Sequence changes in a nanobody modelled against an integron gene cassette protein

The nanobody covered a patch of an integron gene cassette protein from Xanthomonadaceae where a strand, a loop and an acidic helix met. Every structure and binding outcome described here was computed rather than measured.

Target sequence: MIFPKLLSLSSSDLAPGHLPPDPKHCIVQVLAKIGPSCVSAGDDFSFAVATPSALAESKTFGWGRGTLVVDSFSWLQVEDAIDRLLAHASRPSWQEVAQALNHELLWEFDGYCPS

Starting nanobody: EVQLVESGGGLVQAGDSLRLSCTASGRTSSIRLMAWFRQAPGKEREFVSVIRIYLGYTDYADSVRGRFSISADSAKNTVYLQMNSLKPEDTAVYYCAVGRPDDYDSLRLEGTYRHWGQGTQVTVSS

This is the structural model for those sequences.
């Protein structure tokens, strides 16, 4: 069994560890690096963290995959949400773990078919 | 439970460097912060430095800023404190601590940290 572990979180929208200007009205693009436990390497998984008011303002129609909806942006909430996702993502191989995570997050290698 | 193992302490001369490390084991999935505190003889334990291990945010007490550097290896649940340009007033027992706070304002407070190491002695002679 391969157990996934969070390695880092970042956002191109924010300085490390900083909050958006209005945490109650935002959409923040987040990159999580996740890999097998006790390994320093991992894959990139992306998602948006959004408040309901910002989603309503965006006025888009579509499927909601890859979006974490929160009342107010908090890095602690994001970390906790990732932990809950990882707690049920263990599989016999890394590819199977990454596919399980890809149900909610956007895996950098989604659709990749190694020859 | 979380267990913390500190290492790297010792006796050095003023101006020398030391590197402390602290590794967390056990139920580590809830750890968000790793920090160093120190207690000199006859003094209250004081904040030294903290890192948010996944985000890379760091903070330092004014007395060590520019001389000490904190870093983490999140894959190994290990924090390091690089201590440069050591002074006799840096002599203390250095404690590793881990926690999960709700906001930035609590990062320097001892009460934020649920688990503490046994401490490692750092002695700086002139």
């Amino acid at each position: 069994m391969i157990f996934p572990k969070l390695l880092s979180l970042s956002s191109s929208d924010l300085a490390p560890g900083h909050l958006p200007p209005d945490p109650k009205h935002c959409i923040v693009q987040v990159l999580a690096k996740i890999g097998p436990s006790c390994v320093s390497a991992g894959d990139d998984f992306s998602f948006a963290v959004a408040t309901p008011s910002a989603l309503a303002e965006s006025k888009t129609f579509g499927w909601g995959r890859g979006t974490l909806v929160v009342d107010s942006f908090s890095w602690l909430q994001v970390e906790d949400a990732i932990d809950r996702l990882l707690a049920h993502a263990s599989r016999p191989s890394w590819q199977e773990v990454a596919q399980a995570l890809n149900h909610e997050l956007l895996w950098e290698f989604d659709g990749y078919c190694p020859s | 439970e979380v267990q913390l193992v500190e290492s790297g302490g010792g006796l050095v001369q003023a101006g020398d460097s030391l590197r402390l490390s602290c590794t967390a084991s056990g139920r580590t999935s809830s750890i968000r912060l790793m920090a160093w505190f120190r207690q000199a003889p006859g003094k209250e334990r004081e904040f030294v430095s903290v890192i948010r291990i996944y985000l890379g945010y760091t903070d330092y007490a004014d007395s060590v800023r520019g001389r000490f550097s904190i870093s983490a290896d999140s894959a190994k649940n290990t924090v390091y404190l690089q201590m440069n340009s050591l002074k006799p007033e840096d002599t203390a027992v250095y404690y590793c601590a881990v926690g999960r706070p709700d906001d930035y304002d609590s990062l320097r407070l001892e009460g934020t940290y649920r688990h503490w190491g046994q401490g490692t002695q750092v002695t700086v002679s002139s």

Residues are numbered sequentially along each chain. Initially, binder R32 (CDR1) formed salt bridges with target E79, D80 and D83, R52 (CDR2) with E79, and R100 (CDR3) with D80. In CDR2, Y54 and L55 lay against the target's strand, loop and helix, while framework S74 and N77 hydrogen-bonded to the strand. Each step changed the binder's parent sequence, the best design up to that point.

Step 1 combined L to G at position 55 with P to A at position 101, and predicted affinity held steady. Glycine gave up leucine's packing against target L9, G17 and W75 but made a backbone hydrogen bond with G17. New contacts, including binder Y57 against target G17 and H18, may have compensated. The parent was kept.

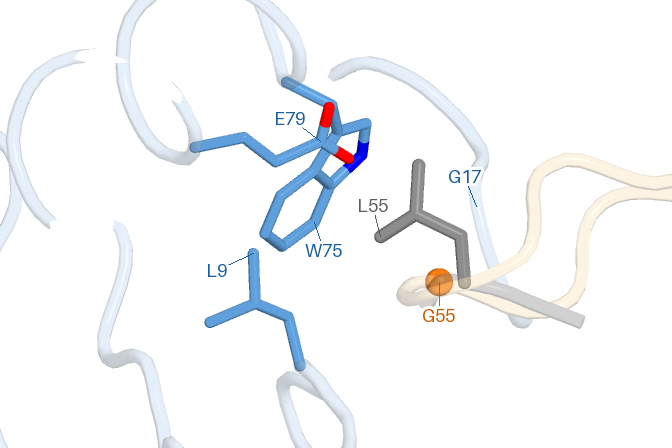
L to G at position 55 beside target L9, G17, W75 and E79, with the old side chain gray, the new one orange and the target blue. Each close-up shows one of several predicted models, with close polar atoms joined by dashes; the text goes by what most predictions agree on, which may be fewer bonds.

Step 2 changed R to G at position 52 and Y to W at position 104. Predicted affinity fell sharply, and the model found no reliable pose. R52 had paired with target E79, whereas Y104 in CDR3 had only grazed W75. Lost charge or added bulk could have been responsible.

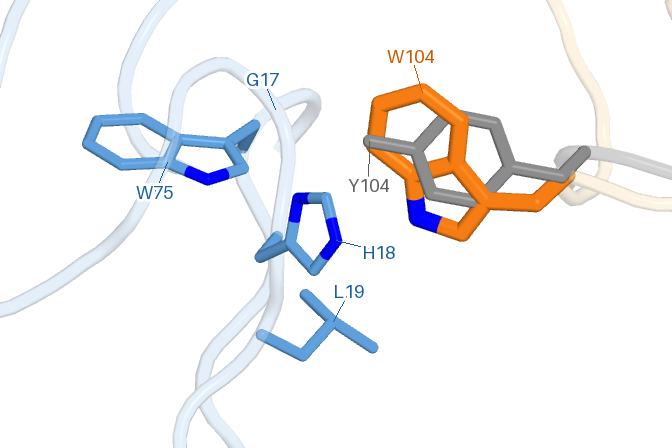
Y to W at position 104, with target G17, H18, L19 and W75.

With R to N at position 52 and L to P at position 55, step 3 brought a large fall in predicted affinity and left the binding mode uncertain. Asparagine cannot form a salt bridge with target E79, and proline may have distorted CDR2.

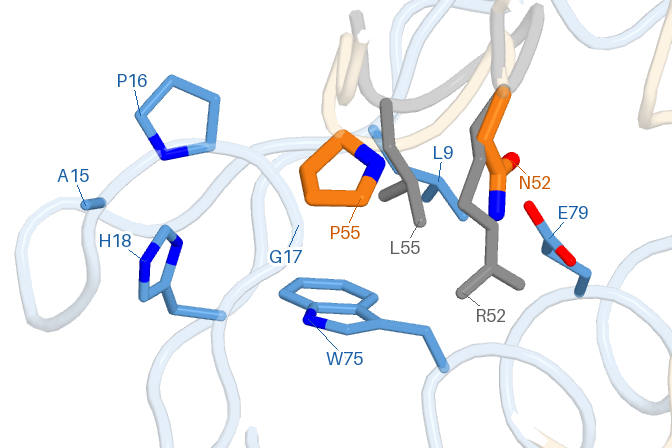
R to N at position 52 and L to P at position 55, overlaid on the parent's pose near target L9, G17, W75 and E79.

Step 4, L to F at position 55 and Y to T at position 104, lowered predicted affinity greatly. No dependable complex emerged, but phenylalanine may have been too large for leucine's place among target L9, G17 and W75.

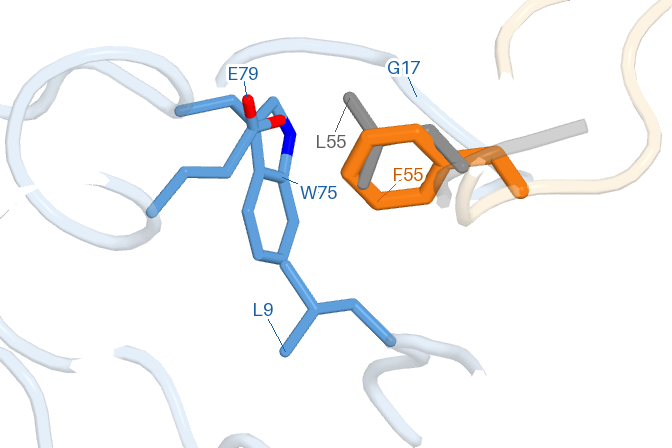
L to F at position 55, with target L9, G17, W75 and E79.

Step 5 changed Y to R at position 54 and L to V at position 55, and predicted affinity rose. Arginine kept tyrosine's packing on target L6 and backbone bond with L9, and added salt bridges to E79 and D83. The shorter valine retained leucine's partners, touched E79 and made a backbone bond with G17. Binder Y57 settled against target G17 and H18. Better charge pairing and a closer fit probably outweighed a few contacts lost elsewhere. This became the parent sequence.

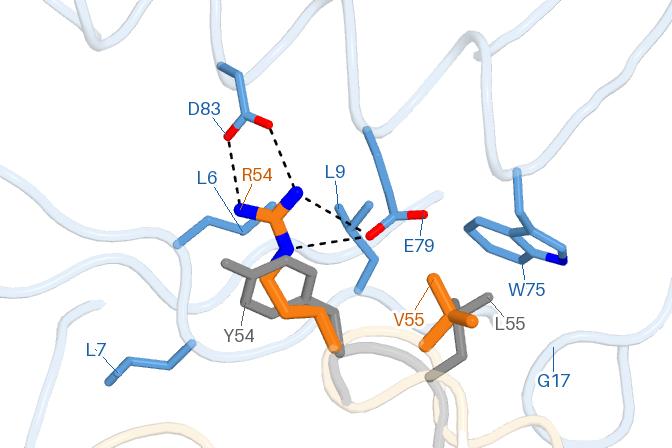
Y to R at position 54 and L to V at position 55, with target L6, L9, G17, W75, E79 and D83.

In step 6, V to K at position 55 and Y to N at position 57 sent predicted affinity steeply down, with no credible pose. Lysine's long, charged chain may have suited the largely nonpolar site at target L9 and W75 poorly, and the ring covering G17 and H18 was gone.

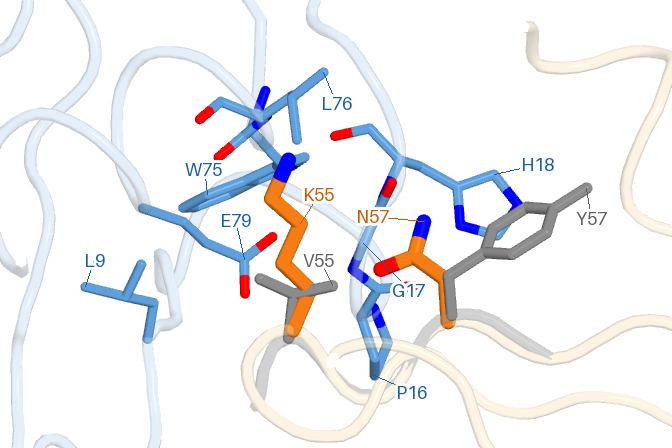
V to K at position 55 and Y to N at position 57, overlaid on the parent's pose near target L9, G17, H18 and W75.

Step 7 paired R to G at position 32 with Y to N at position 57. Predicted affinity fell a long way. Glycine lost the salt bridges to target E79, D80 and D83, and asparagine reached G17 but not H18. Binder V55 also slipped off target L9 and G17, suggesting a wider loosening of the interface.

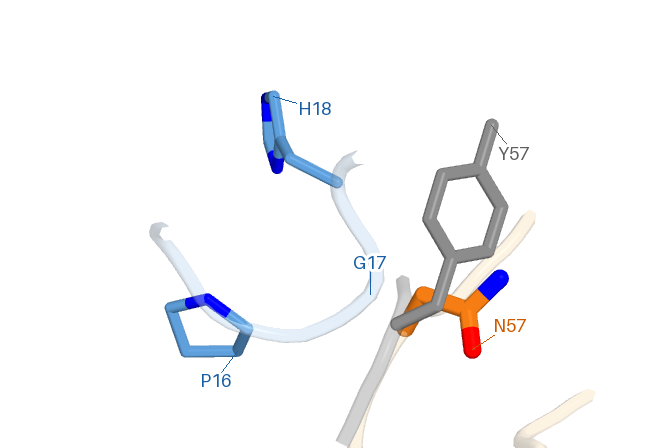
Y to N at position 57, with target P16, G17 and H18.

For step 8, R to Y at position 54 and V to I at position 55, predicted affinity fell. Tyrosine held the target strand but gave up the salt bridges to E79 and D83, while isoleucine lacked valine's backbone bond with G17. Either loss could have contributed.

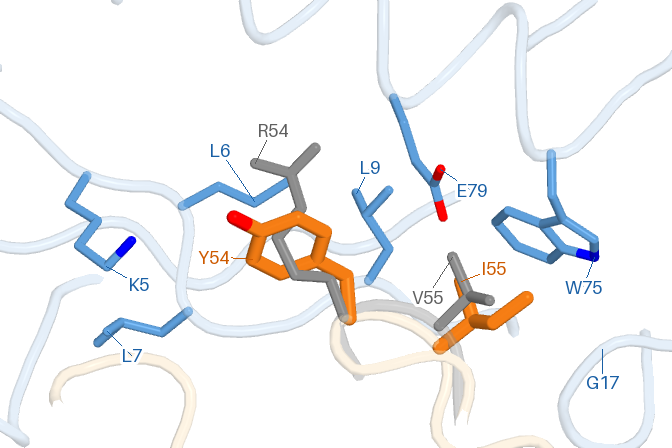
R to Y at position 54 and V to I at position 55, with target L6, L9, G17, W75 and E79.

Step 9 introduced R to F at position 54 and D to M at position 103, and predicted affinity declined. Phenylalanine preserved the contacts with target L6 and L9, and methionine merely brushed L76. The missing salt bridges at position 54 were the likelier cause.

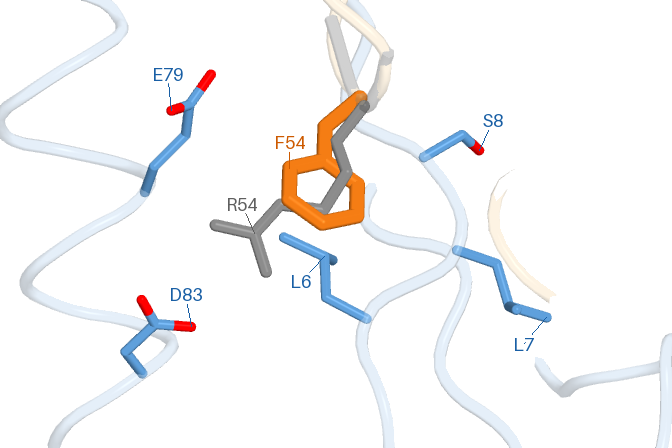
R to F at position 54, with target L6, E79 and D83.

After R to Y at position 32 and V to E at position 55 in step 10, predicted affinity dropped heavily and the binder could not be placed reliably. Removing a positive charge and adding a negative one, both near target E79, plausibly worked against the acidic helix.

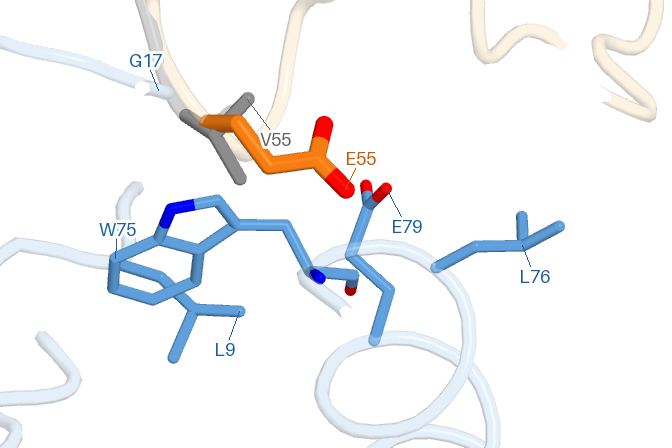
V to E at position 55, overlaid on the parent's pose near target L9, W75 and E79.

Step 11 changed R to G at position 52 and R to Y at position 54. Predicted affinity fell. Both positions lost their salt bridges to the target helix, and binder V55 lost its bond with target G17. A pose survived, so R52 was apparently not essential for docking in this parent.

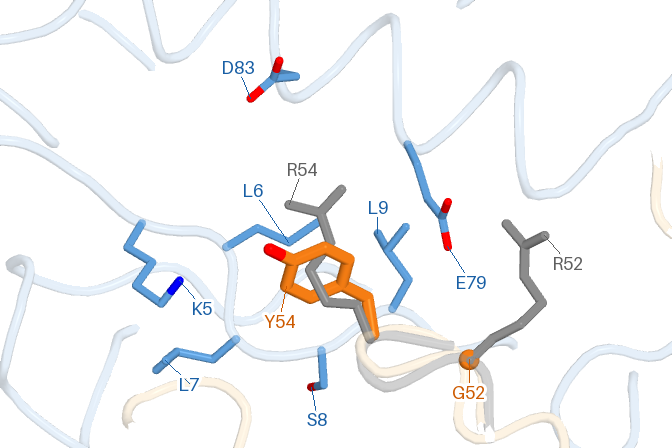
R to G at position 52 and R to Y at position 54, with target L6, L9, E79 and D83.

Step 12, V to S at position 55 and P to N at position 101, left predicted affinity about level. Serine lost some packing but kept the backbone bond with target G17 and the contact with W75, suggesting that a small residue sufficed. Position 101 still only skimmed target L76. The parent was retained.

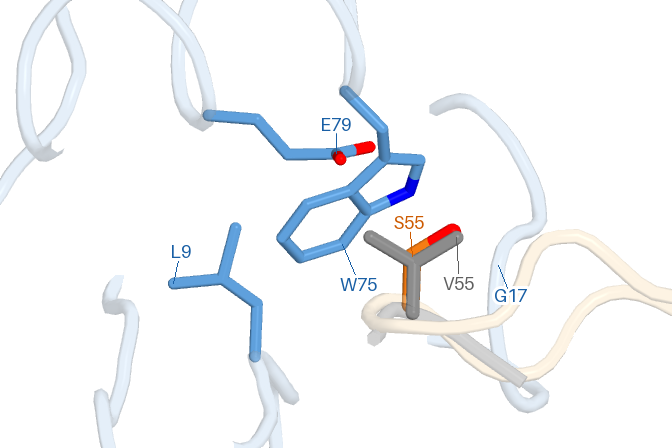
V to S at position 55, with target L9, G17, W75 and E79.

Step 13 made L to V at position 33 and Y to N at position 104, and predicted affinity rose. Neither residue at 33 steadily touched the target, and asparagine gave up the hydrogen bond that Y104 made to target G17 in the parent. The benefit may have been indirect, since binder R32 regained packing on target L76 and binder D102 gained a hydrogen bond to target S74. Both changes entered the parent sequence.

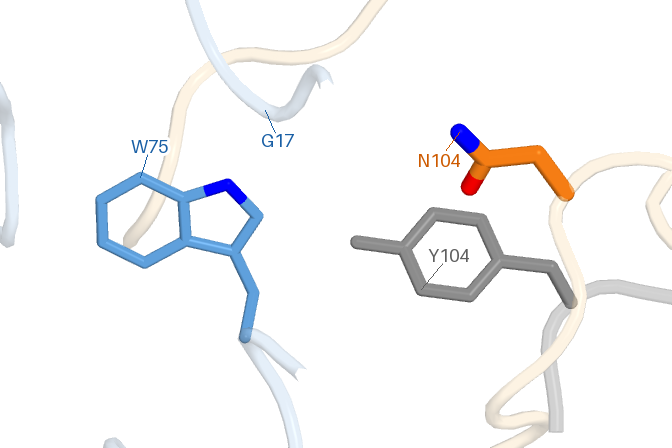
Y to N at position 104, with target G17 and W75.

In step 14, D to Q at position 102 and N to Q at position 104 lowered predicted affinity. Aspartate had bonded to target S74 and rested on L76, whereas the longer, neutral glutamine hardly touched L76 and made no such bond. Binder R32 also left target L76, while position 104 remained peripheral.

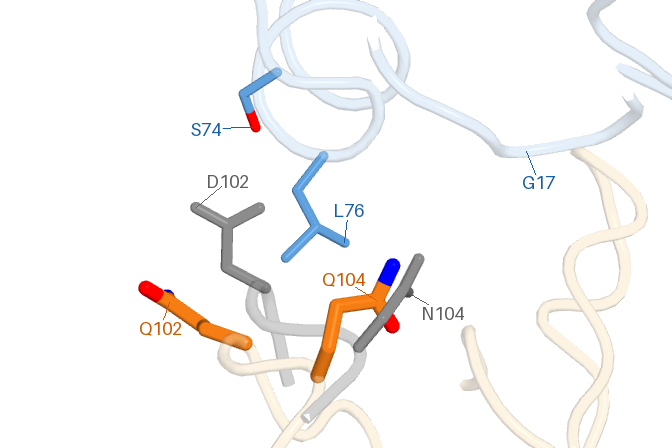
D to Q at position 102 and N to Q at position 104, with target G17, S74 and L76.

Step 15 changed D to A at position 105 and S to D at position 106, with little effect on predicted affinity. Neither CDR3 position held a lasting target contact before or after. Binder D103 took over the bond to target S74 from D102, perhaps an even exchange. The parent stayed.

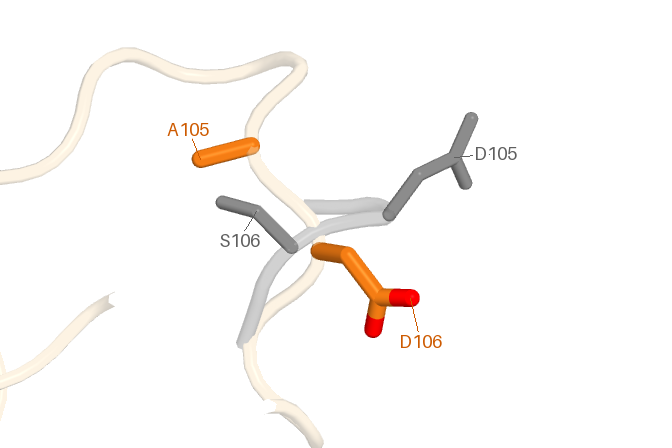
D to A at position 105 and S to D at position 106, with the old binder overlaid on the new pose and no target residue near enough to draw.

Step 16 brought R to E at position 54 and G to S at position 56. Predicted affinity plunged, leaving no trustworthy pose. Glutamate would be expected to repel target E79 and D83, arginine's former partners, although replacing the flexible glycine near target P16 may also have mattered.

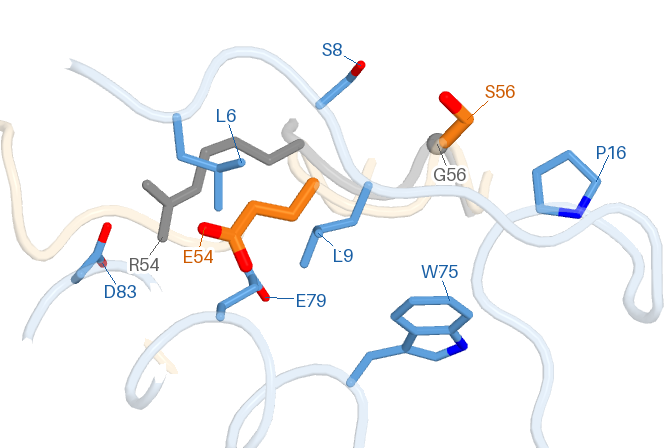
R to E at position 54 and G to S at position 56, overlaid on the parent's pose near target P16, E79 and D83.

In step 17, V to L at position 55 and N to Y at position 104 caused predicted affinity to fall. Leucine kept valine's packing but not its backbone bond with target G17. Tyrosine regained its own bond to G17, while binder D102 lost target S74. The effects of the two changes could not be separated.

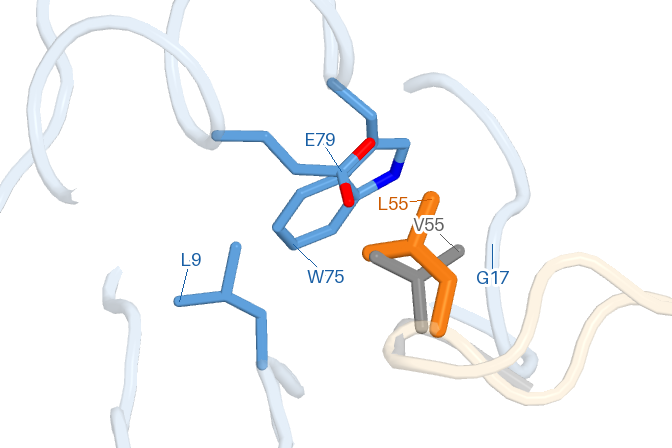
V to L at position 55, with target L9, G17, W75 and E79.

The best design came from step 13 and carried V33, R54, V55 and N104. Its predicted affinity was far above that of the starting nanobody, and its interface was modelled with moderate confidence.

Final nanobody: EVQLVESGGGLVQAGDSLRLSCTASGRTSSIRVMAWFRQAPGKEREFVSVIRIRVGYTDYADSVRGRFSISADSAKNTVYLQMNSLKPEDTAVYYCAVGRPDDNDSLRLEGTYRHWGQGTQVTVSS

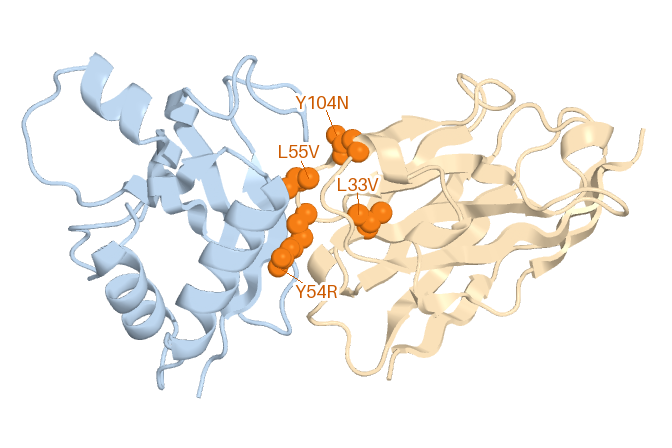
The final complex, with the target pale blue, the binder pale orange and side chains differing from the start as orange spheres.

Overall, the predictions favored arginines at binder positions 32, 54 and 100, facing target E79, D80 and D83, with R52 also worth retaining. They favored a compact, uncharged residue at 55, such as valine, allowing a backbone bond with target G17, and tyrosine at 57 over G17 and H18. Binder S74 and A75 held the target strand, and a CDR3 aspartate reached target S74. Since changes came in pairs, individual preferences remain inferences. The predictions argued against removing positive charge opposite the helix, against an acid at 54, and against aromatic, charged or proline residues at 55.